# Design review: a minibinder for a Bacteroidota response regulatory domain-containing protein

Target, a response regulatory domain-containing protein from Bacteroidota: MNFRKTFIKMKIILIIEDNDDIRENTCELLELEGYRVLAADNGKTGLILAKENKPDVILCDIMMPEADGYEVFNALKDDPDTSSIPFVFLTASVEKKAVETGFGMGAKGYIQKPFDPQELFEVITNCLKEL

Starting binder: SSAEARIRRAIAAIREILEEGGPEETLRLLRRLLRFMRKVGLPEEEKARFLEEIVEIFRELRERAAAQ

This is the structural model for those sequences.
Amino acid sequence: MNFRKTFIKMKIILIIEDNDDIRENTCELLELEGYRVLAADNGKTGLILAKENKPDVILCDIMMPEADGYEVFNALKDDPDTSSIPFVFLTASVEKKAVETGFGMGAKGYIQKPFDPQELFEVITNCLKEL
Amino acid sequence: SSAEARIRRAIAAIREILEEGGPEETLRLLRRLLRFMRKVGLPEEEKARFLEEIVEIFRELRERAAAQ
């Protein structure tokens, strides 16, 4: 018997964040909320996971060693297989110039760390509505 | 329940540590609590109530970081 309408694809969130406590707290929060979560602690691993898994939303820290969040974003935008995935920057900074840069590049959102989990959930929900 | 009582005590202890100004320790304890909640598999209503309290702790961490 086919139960196609009873199978709902679980949404996949990719977090790319080099701080262990922030990354793991985010994973636990999102999994409690019902999401499937993939995690990377650097931009190179994050790009691999994004291309291999095609997550529904990407959360990416701006300030990372070697490949920063802007480089990750641009690499994903240059690949048509990943260019449509909603991308949200995470930042320790409230600098208006950095926020304007991310939105000017076409990011879907900007979240200050440490997260307000309510804000995190709302941003993700808004990204998923536009799919 | 016994899991409910443990979670309430953990939240209270985390709030005390937050008052002492230990944001890294607070984050580590929050991670442990969230993992326990996921492992134990709380009913949705109970989980939602605890998450509301945990959200307030994260919000307070963010406010303290902004004041620095």

All structures and binding effects here were computed rather than measured, and may be mistaken.

Round 1. F58→M replaced a binder helix 3 residue that lay against the target's N25, L29 and P117. In the model, it left the binder far worse at binding than the starting design, which remained the template. No reliable bound position emerged. A flexible methionine probably could not fill this largely nonpolar patch as the flat ring had.

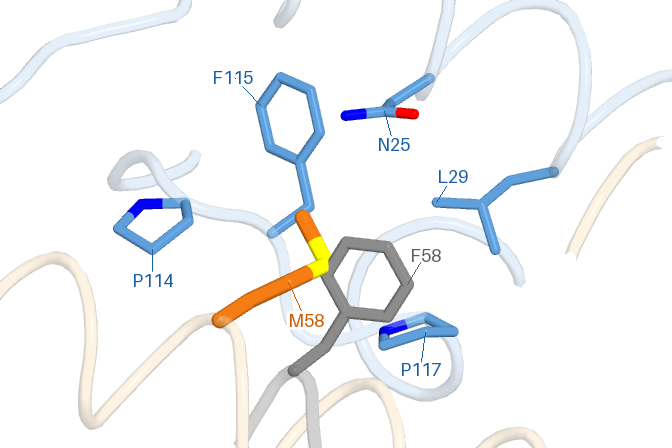
F58→M near the target's N25, L29 and P117, with the old side chain gray, the new one orange and target residues blue. Here and below, any dashes link polar atoms that lie close in one sampled model; the description keeps to bonds found in a majority of the models.

Round 2. R28→F + L34→G changed helix 2, where R28 grazed the target's D21 and L34 rested on its E28, L29 and L32. The pair severely compromised predicted affinity and was dropped. The complex could not be placed with confidence. Glycine removes packing and tends to destabilize helices, making it the likelier cause, though neither substitution was tested alone.

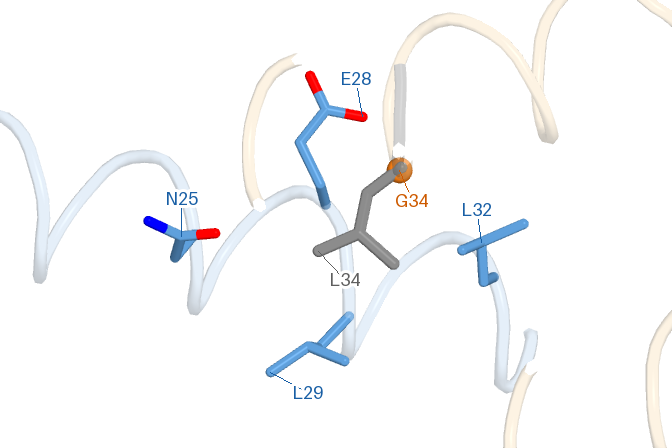
L34→G overlaid on the earlier pose, beside the target's E28, L29 and L32.

Round 3. L30→F + R35→Y + V55→S altered a slight contact with the target's N25, salt bridges to its E24 and E28, and packing on its P117, respectively. Compared with the template, the variant showed essentially no change in predicted affinity and was not kept. F30 still only brushed N25, Y35 packed on E28 without the bridges, and S55 hydrogen-bonded to the target's D116. Gains and losses may have cancelled.

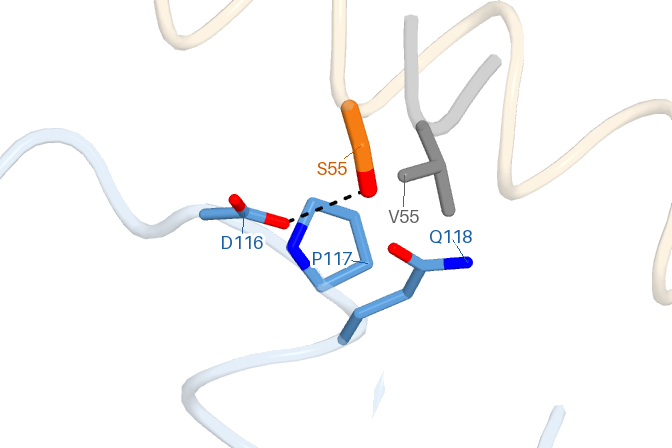
V55→S beside the target's D116, P117 and Q118.

Round 4. L27→F + V55→S changed a helix 2 leucine that made a backbone hydrogen bond with the target's N25, and the helix 3 valine on its P117. The pair was predicted to strengthen binding and became the template. F27 kept that bond and added packing on the target's D21 and P114, while S55 again bonded to D116. The larger ring plausibly filled spare room and the hydroxyl suited its acidic neighbor, but their shares cannot be separated.

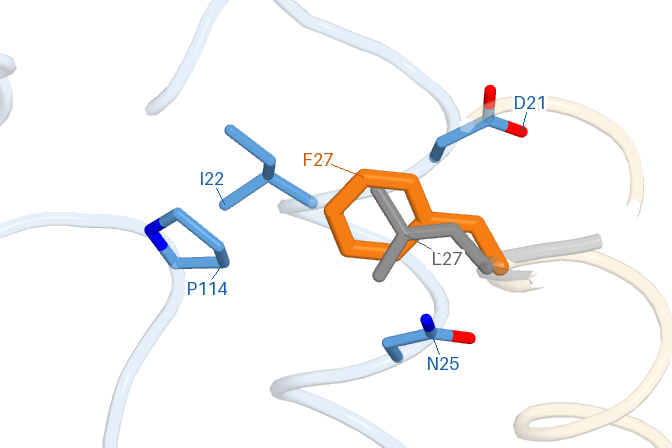
L27→F among the target's D21, I22, N25 and P114.

Round 5. F58→S + R62→K changed two helix 3 residues. F58 covered the target's L29, F115 and P117, while R62 lay along Q112 to P114, bonded to the Q112 backbone and paired with E119. The predicted hold was far looser, so the template stayed. No dependable pose was found. Loss of the ring could suffice, given round 1, leaving the cost of lysine unknown.

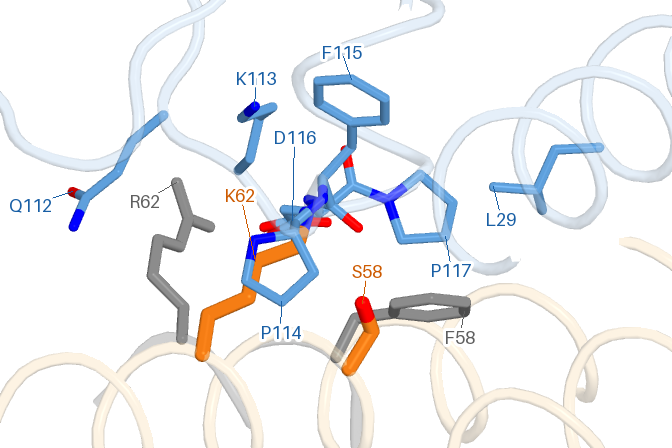
F58→S + R62→K overlaid on the earlier pose, near the target's L29 and Q112 to P117.

Round 6. R9→A shortened a helix 1 residue with no lasting target contact. In the model, the binder appeared no better or worse at binding, and the template was retained. Alanine made no contact either, suggesting that this charge contributed little.

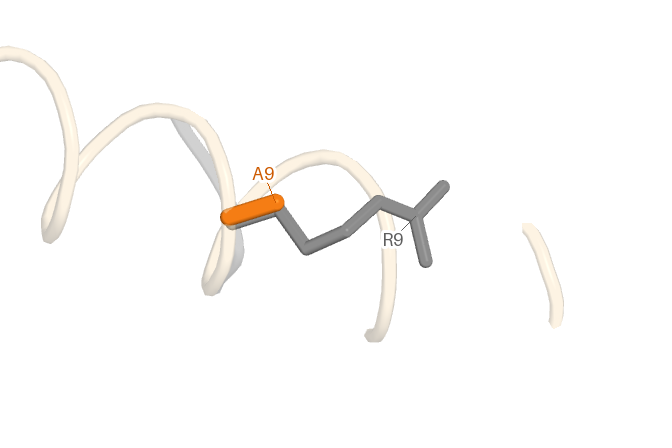
R9→A, with no target residue close enough to draw.

Round 7. L30→Q + L61→M replaced leucines that lightly touched the target's N25 and P114, respectively. The pair sharply reduced predicted affinity and was discarded. Q30 hydrogen-bonded to N25 and M61 packed on P114, but the binder's R59 and R62 lost packing on the target's D116 and P114. The leucines may have supported the binder's own core, since the contacts alone hardly explain so large a loss.

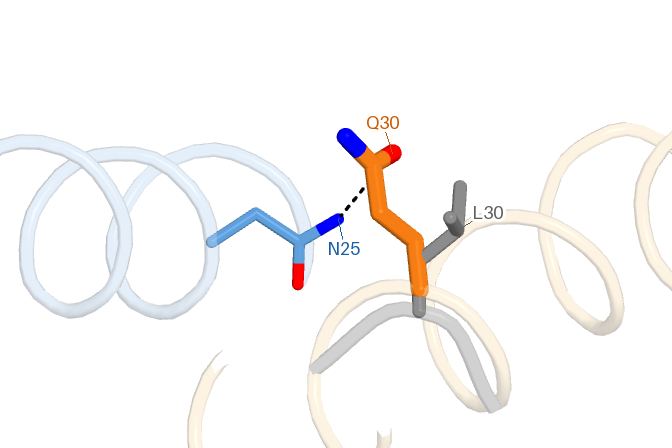
L30→Q beside the target's N25.

Round 8. R59→D reversed the charge of a helix 3 residue that packed and formed a salt bridge with the target's D116. Relative to the template, the variant showed a loss of predicted affinity and was set aside. D59 sat close to D116, so repulsion probably replaced attraction.

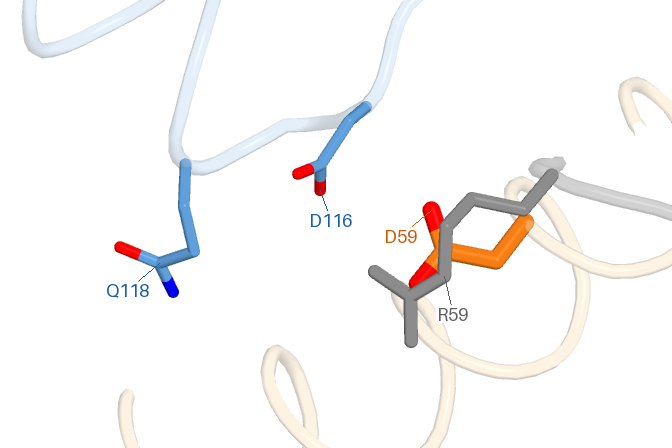
R59→D near the target's D116 and Q118.

Round 9. R31→K changed a helix 2 arginine that bridged to the target's D21 and E24, packed on E24 and made a backbone hydrogen bond with N25. It was predicted to strengthen binding and became the template. K31 retained only the E24 bridge and the N25 bond. The contacts did not explain the gain, although the slimmer lysine may have fitted more easily.

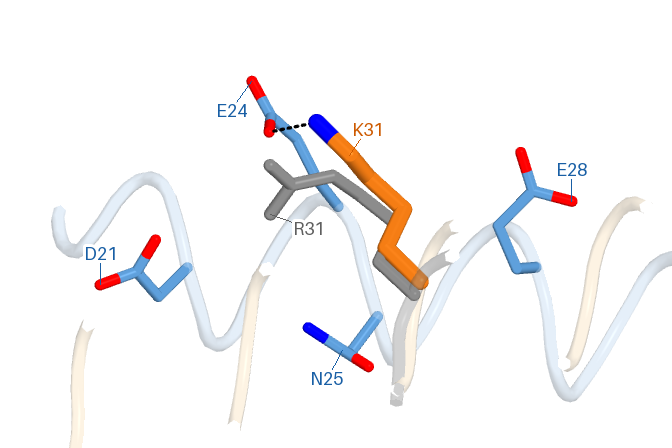
R31→K facing the target's D21, E24, N25 and E28.

Round 10. E19→G + E20→A + R38→K removed two helix 1 acids with no steady target contact and changed an arginine that bridged to the target's E28 and E31 and packed on E31 and L32. The modelled hold was neither tighter nor looser, and the template stood. K38 reproduced those contacts, suggesting that either basic side chain could serve.

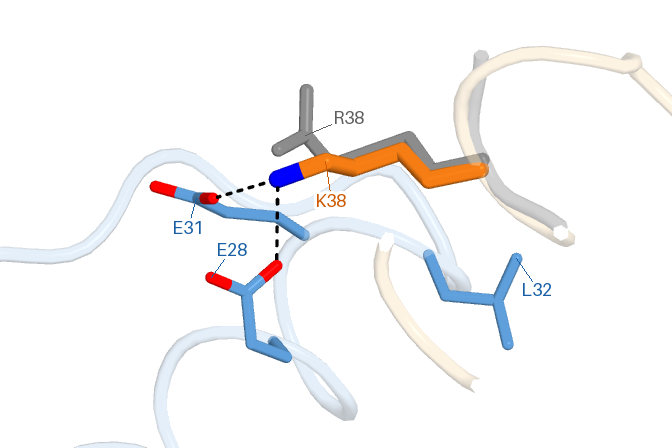
R38→K beside the target's E28, E31 and L32.

Round 11. L51→M + R59→Y + L61→K changed helix 3 residues that respectively packed on the target's L32, paired with its D116 and skimmed its P114. In the model, the binder bound far worse, and the set was rejected. The pose shifted: M51 moved onto the target's P117 and Q118, Y59 and K61 made no stable contact, and the binder's K31 lost its bridge to E24. Losing the D116 pairing and putting a charge in place of leucine may both have contributed.

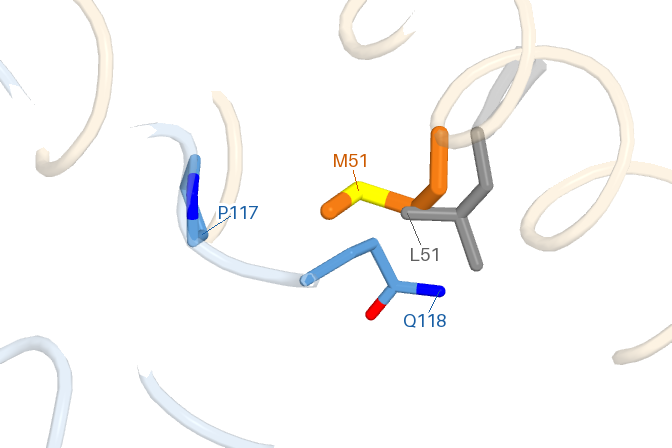
L51→M near the target's P117 and Q118, with the old binder overlaid on the new pose.

Round 12. A10→S + I17→V + R38→K combined two helix 1 positions lacking steady target contact with the arginine facing the target's E28, E31 and L32. The set boosted predicted affinity and became the template. K38 kept both salt bridges but no longer packed on L32, while S10 and V17 formed no contacts. Because R38→K had also appeared in the neutral round 10, subtle effects on the fold may have mattered, but the contacts left the gain unexplained.

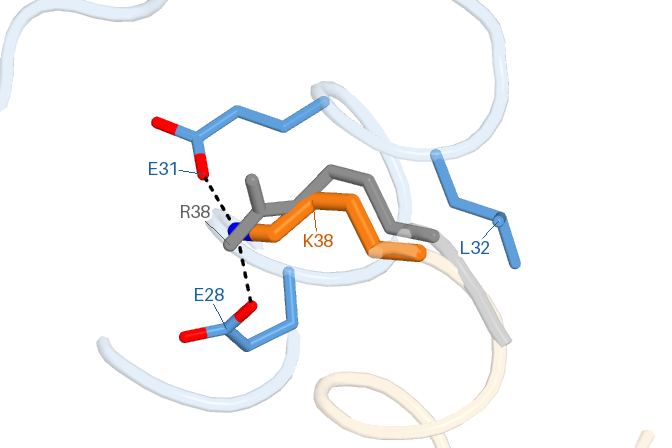
R38→K with the target's E28, E31 and L32.

Round 13. L18→V + E19→G changed helix 1 residues that did not steadily touch the target. Against the template, predicted affinity was about unchanged, and neither was kept. The new residues also stayed clear. Elsewhere the binder's F27 gained the target's I22 while its L51 lost L32, perhaps an even trade.

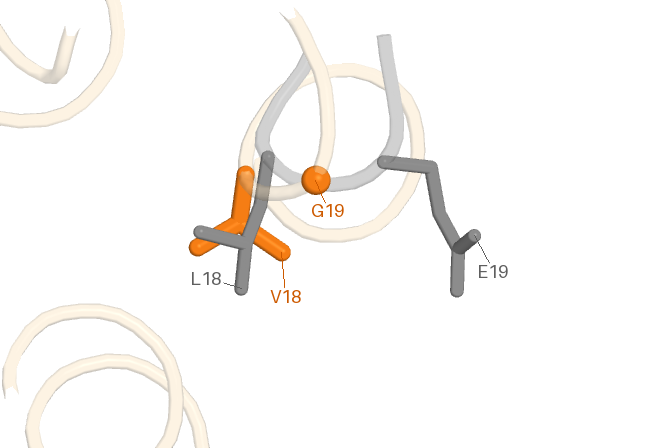
L18→V + E19→G, with no target residue near enough to draw.

Round 14. R9→A + A48→R + A65→V changed one helix 1 and two helix 3 positions, none in regular contact with the target. The set was predicted to leave binding about the same and was not adopted. None of the new side chains engaged the target, which probably accounted for the result.

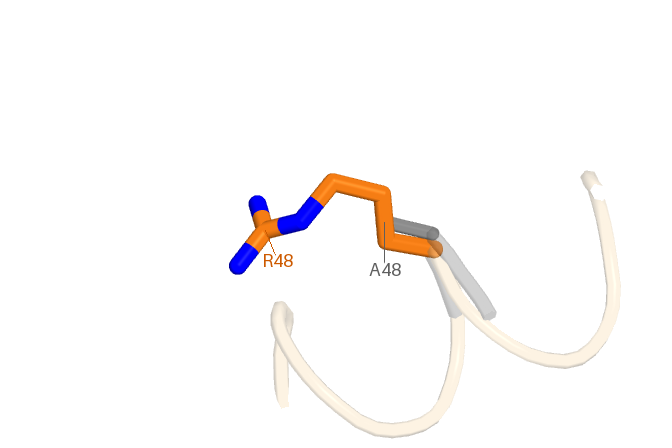
A48→R, with no target residue within drawing range.

Round 15. E16→R + A48→R put arginines at helix 1 and helix 3 positions that lacked steady target contacts. The computed hold was neither tighter nor looser, so the template remained. R16 made no contact, but R48 formed a salt bridge with the target's E33. Such peripheral bridges may add little because water competes for both charges.

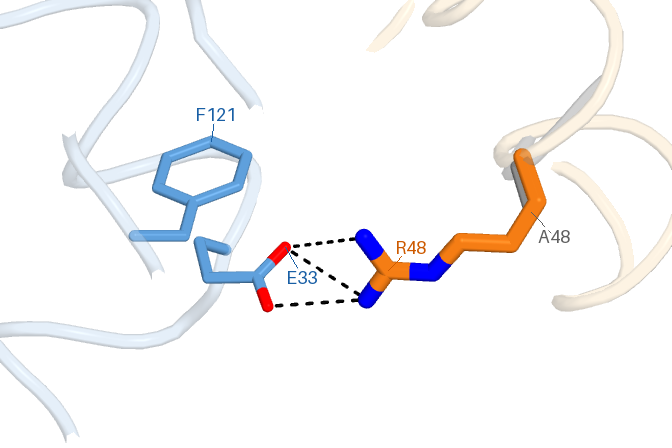
A48→R near the target's E33 and F121.

Round 16. P23→I replaced a proline at the start of helix 2 with no persistent target contact. In the model, it left binding no better or worse and was not kept. I23 stayed off the target too. The exchange of contacts by F27 and L51 recurred from rounds 13 and 14, suggesting that those contacts were marginal.

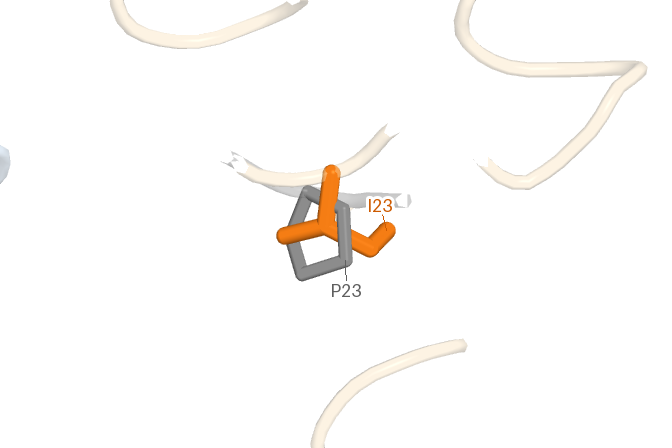
P23→I, with no target residue close enough to show.

The best design was the round 12 template, carrying A10→S + I17→V + L27→F + R31→K + R38→K + V55→S, and it was predicted to bind far better than the start.

Final binder: SSAEARIRRSIAAIREVLEEGGPEETFRLLKRLLRFMKKVGLPEEEKARFLEEISEIFRELRERAAAQ

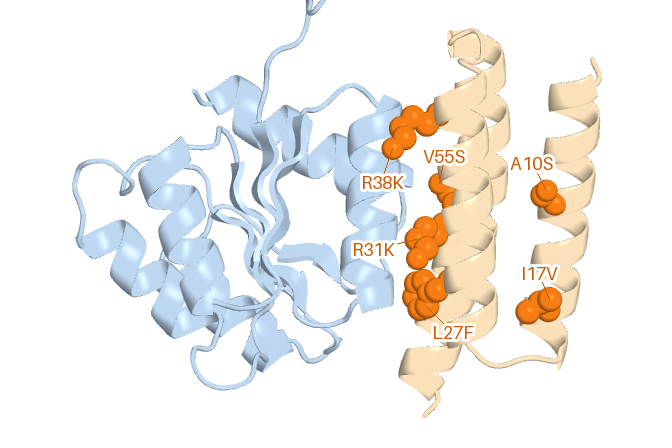
The final complex, with the target pale blue, the binder pale orange and side chains that differ from the start as orange spheres.

For this target, the predictions favored a nonpolar center flanked by positive charges, carried on binder helices 2 and 3. At the center, they favored phenylalanine at binder position 58 against the target's L29, F115 and P117. The best design also placed F27 on the target's D21 and P114, L34 on E28 and L29, and M37, K47 and L51 around L32. Along the target's acidic helix, the binder's K31 met E24, R35 met E28, and K38 met E28 and E31. At the target's Q112 to E119 stretch, the binder's S55 and R59 engaged D116, while R62 followed the loop and paired with E119.

The predictions argued most directly against losing the ring at binder position 58 or putting an acid at 59. With less certainty, because the substitutions came in groups, they disfavored glycine at 34, glutamine at 30 and replacing L61. Changes away from the interface were mostly neutral, and an extra hydrogen bond or salt bridge did not by itself signal tighter predicted binding.